Student: The binding site on this target has a glycine within a helix, leaving a gap among larger side chains. The protein is FliS, a flagellar secretion chaperone from Atribacterota, and the binder is a nanobody, numbered sequentially.

Target: MNAYMNVVRSYKQNDIDTSSPLRLVVLLYDGAIRFFQLSEKAYSEGDTGKARMYILRAEKIILELLSSLNFEEGGEIAENLANLYRFIIGHCAEINETKYREIIGANCKILTGLREAWSQLEREPNPE

Starting nanobody: QVQLVESGGGSVQAGGSLRLSCAASGYTDSLKNMGWFRQAPGKEREGVAALMTIIDKAYYADSVKGRFTVSLDNAKNTVYLQMNSLKPEDTALYYCAASSSLTIRLFNANSYAYWGQGTQVTVSA

Computed backbone of the complex, before any changes:
């Protein structure tokens, strides 16, 4: 029986343990936001190849979040998250030269709001 | 299938630097986490650095923080460990490890499915 060993293996300064679902989600949101910001920076510098690469990296993170949803236990919340993730992905597919900053800004705003909500659950989970 | 091959080990005086490389081949797109572990004689293997590849975020054990830096060259599928200000207590066999699982304990060796053969680092006083 190793339940006690799992507790004993609790991490020091806990930003090194990705086994917590809440912490992992916050890390993934931060990563996606960072890649969108790097894409916007690369675009403003005229490096469209790098800008595209960062969009693809952000999309990969969102796809991972989408694929990890537990619809059986998450119900309506999981469905709402899936809709938001699909919206972000669809926005990336519609990026063009005239709406680049607008699309990146909208995606970052959505992710920042979600990140904040998940971060509050990590610190003080709200049982519902 | 993933194969990991470390290189760059050797002998160096205290205060010196070494750069380890870990070349990954096979189904490397599935890798989510990479780690560097070390094992001194008679001791358990311990984690020293880790990289969450999907978000490009690095983590370090307290004993090496500020001295070691992990990085990834995606084009070469190679993870590096830059070791600066080396101390005799850094003497160990260094291993590269990888996991295709996103949810792991980054410094727990049991979280990693793929391992290299190890490369020796010896730091003399």
């Amino acid at each position: 029986m190793n339940a006690y060993m799992n507790v004993v293996r609790s991490y020091k300064q806990n930003d090194i343990d990705t086994s917590s679902p809440l912490r992992l989600v916050v890390l993934l949101y931060d990563g996606a936001i960072r890649f969108f910001q790097l894409s916007e920076k690369a675009y403003s510098e005229g490096d469209t190849g790098k800008a595209r690469m960062y969009i693809l990296r952000a999309e990969k993170i969102i796809l991972e979040l989408l694929s990890s949803l537990n619809f059986e236990e998450g119900g309506e919340i999981a469905e709402n998250l899936a809709n938001l993730y699909r919206f972000i992905i669809g926005h990336c597919a519609e990026i063009n030269e005239t709406k680049y900053r607008e699309i990146i800004g909208a995606n970052c705003k959505i992710l920042t709001g979600l990140r904040e909500a998940w971060s509050q659950l990590e610190r003080e989970p709200n049982p519902e | 299938q993933v194969q990991l091959v470390e290189s760059g080990g050797g002998s160096v005086q205290a205060g010196g630097s070494l750069r380890l490389s870990c070349a990954a081949s096979g189904y490397t797109d599935s890798l989510k986490n990479m780690g560097w572990f070390r094992q001194a004689p008679g001791k358990e293997r311990e984690g020293v650095a880790a990289l969450m590849t999907i978000i490009d975020k690095a983590y370090y054990a307290d004993s090496v923080k500020g001295r070691f830096t992990v990085s990834l060259d995606n084009a070469k599928n190679t993870v590096y460990l830059q070791m600066n200000s080396l101390k005799p207590e850094d003497t160990a066999l260094y291993y590269c490890a990888a996991s295709s699982s996103l949810t792991i304990r980054l410094f727990n060796a049991n979280s990693y499915a793929y391992w290299g053969q190890g490369t020796q680092v010896t730091v003399s006083a």

How do we judge swaps in the nanobody?

Tutor: Against the baseline, the best design so far. Every structure and binding verdict is a prediction from a modeled interface, not a measurement.

Student: The first step is I54H with R105N. In CDR2, I54 touches target I61 and E64; in CDR3, R105 forms a salt bridge with target D17.

Tutor: The variant is far less likely to bind, by the model, and has no reliable placement. Losing a hydrophobic contact or a charge pair could be responsible.

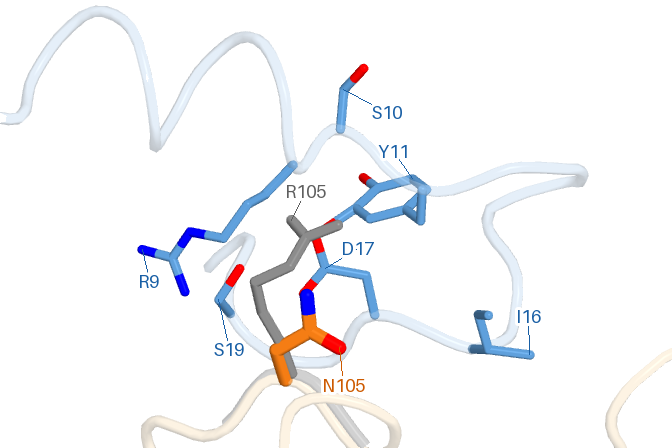
R105N on the earlier pose near target D17, with the old side chain gray, the new one orange and target residues blue. Only one of the repeated predictions is pictured each time, with dashes for its possible hydrogen bonds; the description keeps to bonds found in a majority of the models.

Student: What about I54E, at that same contact, with N108D, which has no steady partner?

Tutor: Predicted affinity falls steeply, again without a trustworthy pose. A glutamate beside target E64 might be repelled.

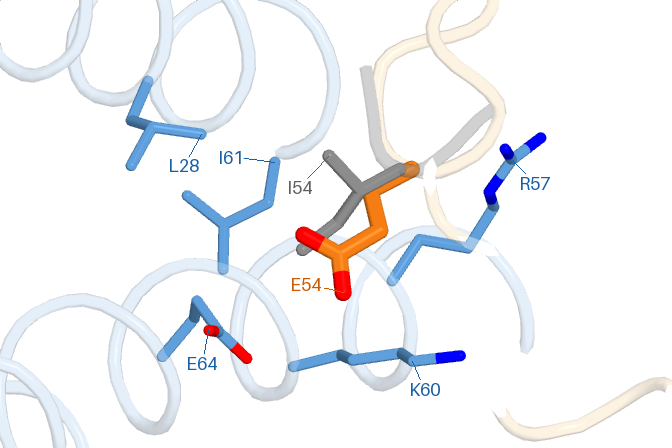
I54E on the earlier pose, near target K60, I61 and E64.

Student: Next come M52R, D56Q, L102W and R105Y. The old residues touch target T18, F35, L24 and E64, and D17, respectively; L102's backbone also bonds to T18.

Tutor: This underperforms badly in silico. With no credible pose, we cannot trace the cause.

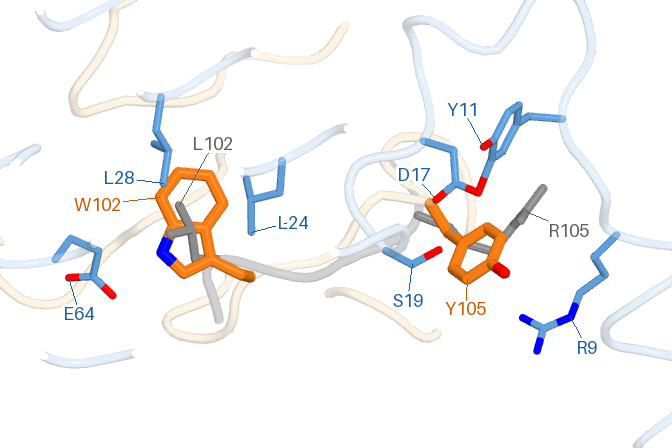
R105Y and L102W on the earlier pose, near target D17, L24 and E64.

Student: And I54L with I104E? I54 meets target I61 and E64, while I104 hydrogen-bonds through its backbone to target T18.

Tutor: Predicted affinity rises, making this the baseline. L54 adds target K60 to its neighbors. E104 lies against target R23 and L24, bonding to L24's backbone, and binder K32 pairs with target E64, while several contacts with target I16 and T18 disappear. Leucine keeps 54 hydrophobic and the acid may suit the nearby arginine, but neither swap is isolated.

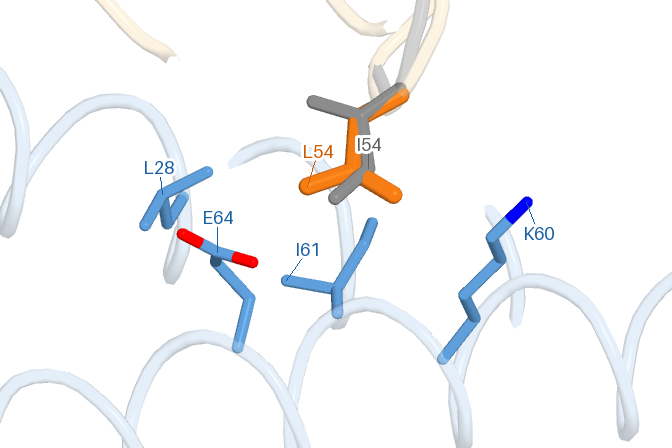
I54L among target L28, K60, I61 and E64.

Student: Now N33L, T53E, S101R and T103S. T53's backbone bonds to target R57, T103 grazes target L24, and the others have no steady contact.

Tutor: They come out ahead in the prediction, and all carry forward. E53 keeps the backbone bond and adds salt bridges to target R57 and K60, plausibly the source of the gain. S103 still grazes L24, while L33 and R101 find no lasting partner.

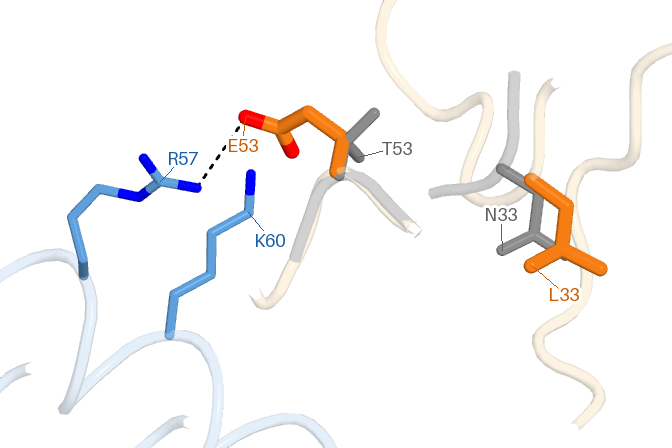
T53E and N33L, with target R57 and K60.

Student: What of E53L, L54G, L102R and S103T? E53 holds those bridges, L54 meets target K60, I61 and E64, L102 meets target L24, L28 and E64, and S103 skims L24.

Tutor: They are predicted to destabilize the complex greatly. The pose shifts, L53 loses contact and G54 only brushes the target. R102 pairs with target E64, but binder K32 stops doing so. Stripping both charge and bulk from CDR2 probably costs too much.

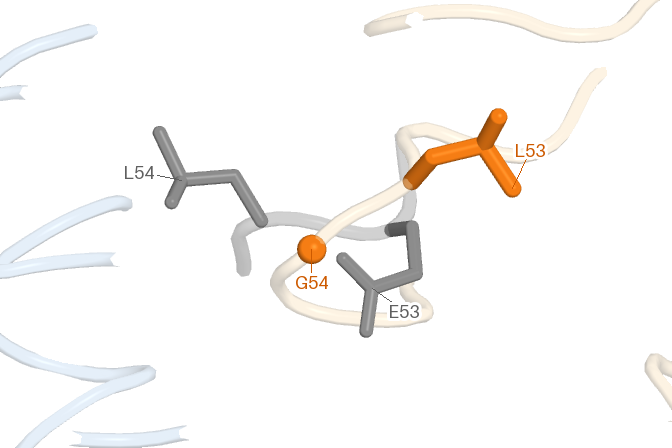
L54G and E53L, with the old binder laid onto the new pose.

Student: Then K32R and E53D, which keep their charges? K32, in CDR1, pairs with target E64, and E53 with target R57 and K60.

Tutor: Predicted affinity falls. R32 retains its bridge, but D53 reaches only R57, perhaps because aspartate is shorter. Binder E104 also loses touch with target S20, so the cause is uncertain.

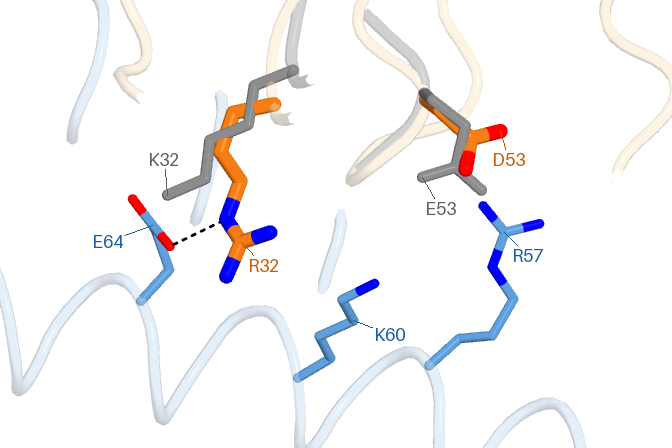
E53D and K32R with target R57, K60 and E64.

Student: Suppose E53K and L54F replace the acid facing target R57 and K60 and the leucine against target I61.

Tutor: That comes out far behind in the prediction. K53 keeps only the backbone bond and puts positive charge near positive residues. F54 adds target L28, but binder I55 loses it, suggesting crowding.

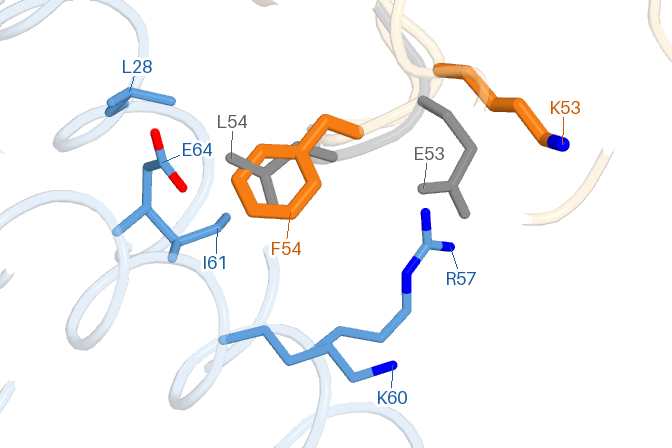
L54F and E53K beside target L28, R57, K60, I61 and E64.

Student: How about Y59F and F107L? Y59 just brushes target L27, and F107 now has no steady contact.

Tutor: The pair outperforms in silico and becomes the baseline. F59 and binder I55 both settle against target L27, while L107 stays out of contact. Dropping the hydroxyl may suit that greasy surface. Binder E53 loses its bridge to target K60, so that bridge seems dispensable.

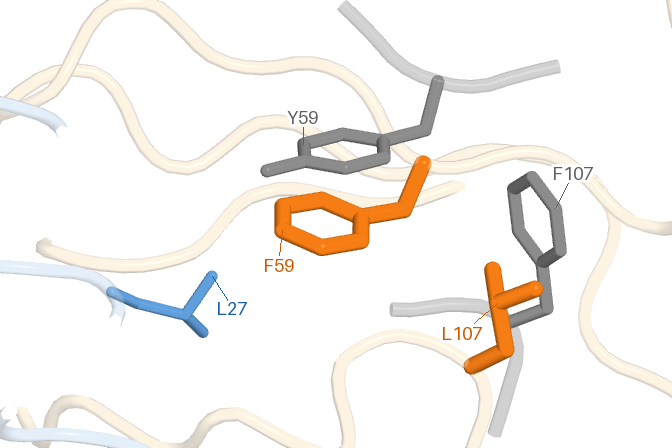
Y59F and F107L, with target L27.

Student: Next are E53F, I55D, S103K and R105K. E53 pairs with target R57, and I55 sits by the glycine, target G31, amid L27, L28 and I61. S103 grazes target L24, and R105 now bonds to target S19.

Tutor: Predicted affinity drops sharply. F53 cannot form a salt bridge, K105 only skims S19, and D55 trades the hydrophobic patch for a backbone bond to target R34. New charge pairs, including K103 with target D17, apparently cannot compensate.

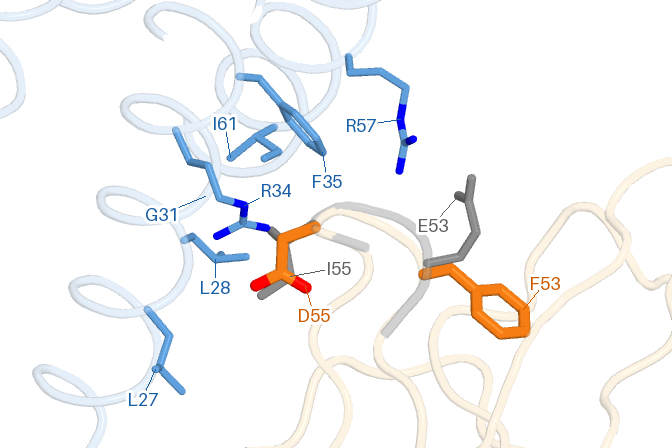
I55D and E53F near target L27, L28, G31, R34, R57 and I61.

Student: And E53S, L54M, D56E and F59T? The old residues' partners include target R57, I61, F35 and L27, respectively.

Tutor: By the model, binding is much less likely. M54 keeps the leucine's neighbors and E56 adds a bridge to R57, but S53 and T59 lose their contacts, which may explain it.

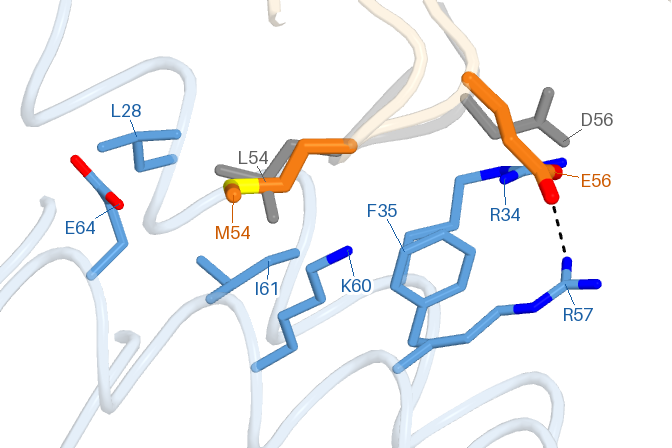
L54M and D56E near target F35, R57, K60, I61 and E64.

Student: What happens with I55V and D56T? I55 covers the patch around target G31, and D56 rests against target F35.

Tutor: They underperform in silico. The smaller V55 no longer reaches target L27, and T56 leaves F35 to hydrogen-bond with target R57. Either lost contact could matter.

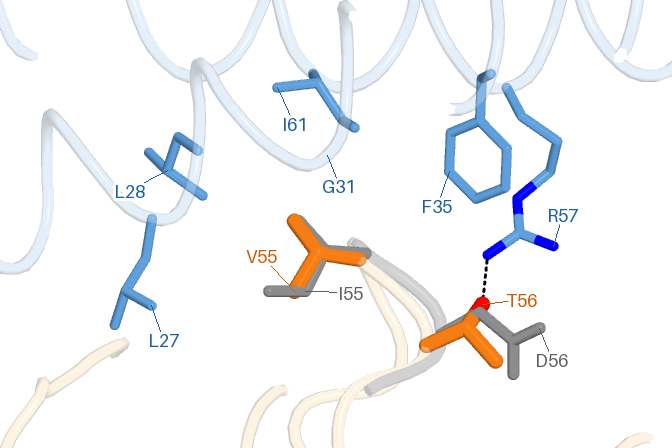
I55V and D56T near target L27, G31, F35 and R57.

Student: Consider E53W and I55A, again at the bridge to target R57 and the glycine patch.

Tutor: The complex is predicted to be strongly destabilized. W53 retains only its backbone bond, and A55 has just a backbone bond to target R34. Alanine is probably too small to fill the gap.

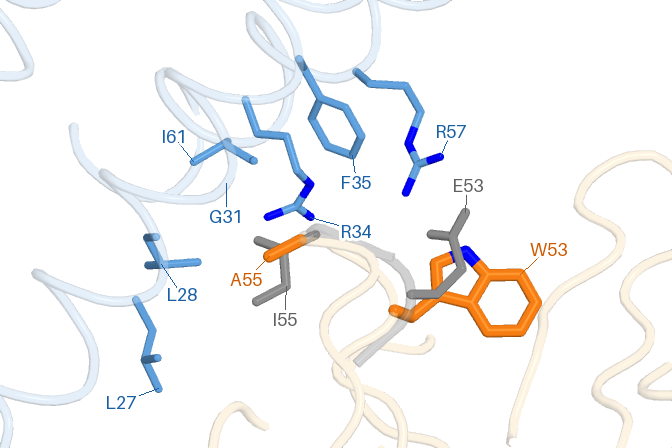
I55A and E53W near target L27, L28, G31, R34, R57 and I61.

Student: Then E53T, K57P, E104T and R105A? E53 pairs with target R57, and binder K57 grazes target L27. E104 touches target S19, R23 and L24 and bonds to S20's backbone, while R105 bonds to S19.

Tutor: This lands far behind in the prediction. T104 keeps only R23 and L24, P57 and A105 have no steady partners, and T53 merely brushes R57. Binder L54 and I55 also lose hydrophobic contacts, so both loops seem to loosen.

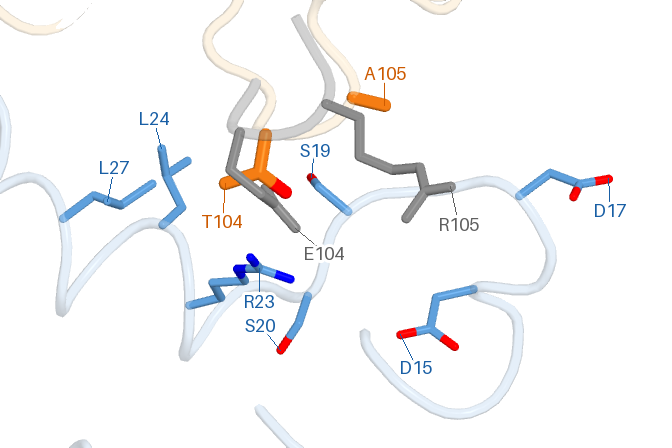
E104T and R105A near target S19, S20, R23 and L24.

Student: What about E53N, I55M, D56S and L102M? Those positions meet target R57, the glycine patch, F35, and L24 with E64, respectively.

Tutor: Predicted affinity falls a long way. M102 keeps its neighbors, but N53 scarcely reaches R57, S56 exchanges F35 for a bond to R57, and M55 misses target L27 and G31. Shape may matter at 55 as well as hydrophobicity.

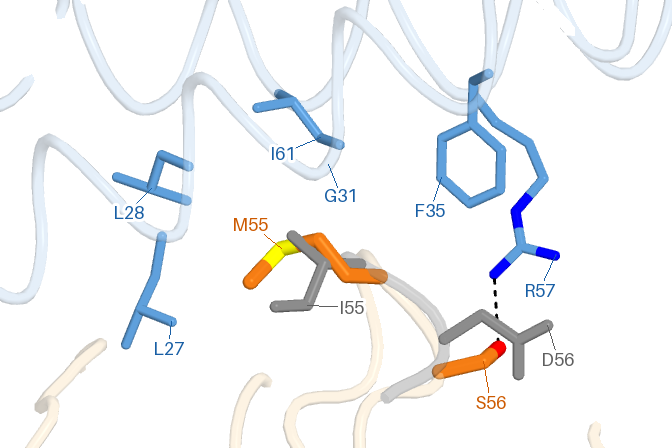
I55M and D56S near target L27, L28, G31, F35, R57 and I61.

Student: Which design is best overall?

Tutor: The one carrying N33L, T53E, I54L, Y59F, S101R, T103S, I104E and F107L. It far outperforms the start in silico, with a confidently modeled interface.

Final nanobody: QVQLVESGGGSVQAGGSLRLSCAASGYTDSLKLMGWFRQAPGKEREGVAALMELIDKAFYADSVKGRFTVSLDNAKNTVYLQMNSLKPEDTALYYCAASSRLSERLLNANSYAYWGQGTQVTVSA

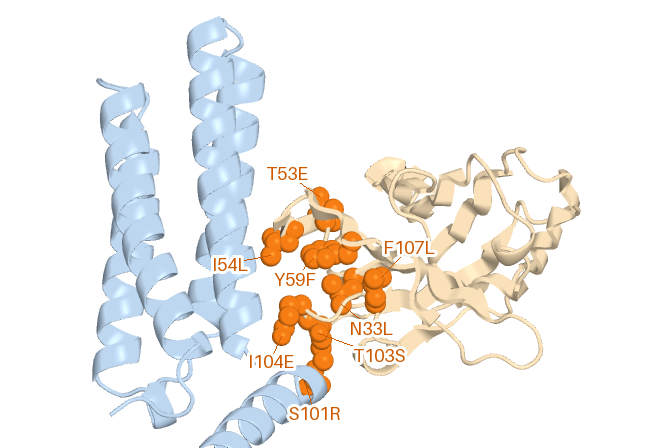
The final complex, with the target pale blue, the binder pale orange and side chains that differ from the start as orange spheres.

Student: So what does this target want?

Tutor: The predictions favor a hydrophobic CDR2 core: isoleucine at 55 over target G31, leucine at 54 against target I61, and phenylalanine at 59 on target L27. Around it, they favor binder E53 pairing with target R57, K32 with target E64, and D56 resting on target F35. In CDR3, L102 covers target L24, while E104 and R105 hydrogen-bond to the target's S19–S20 loop.

Since swaps always come in groups, individual preferences remain inferences. The predictions argue against shrinking or charging 54 and 55, removing or reversing the charge at 53, and giving up hydrophobic contact for extra polar bonds.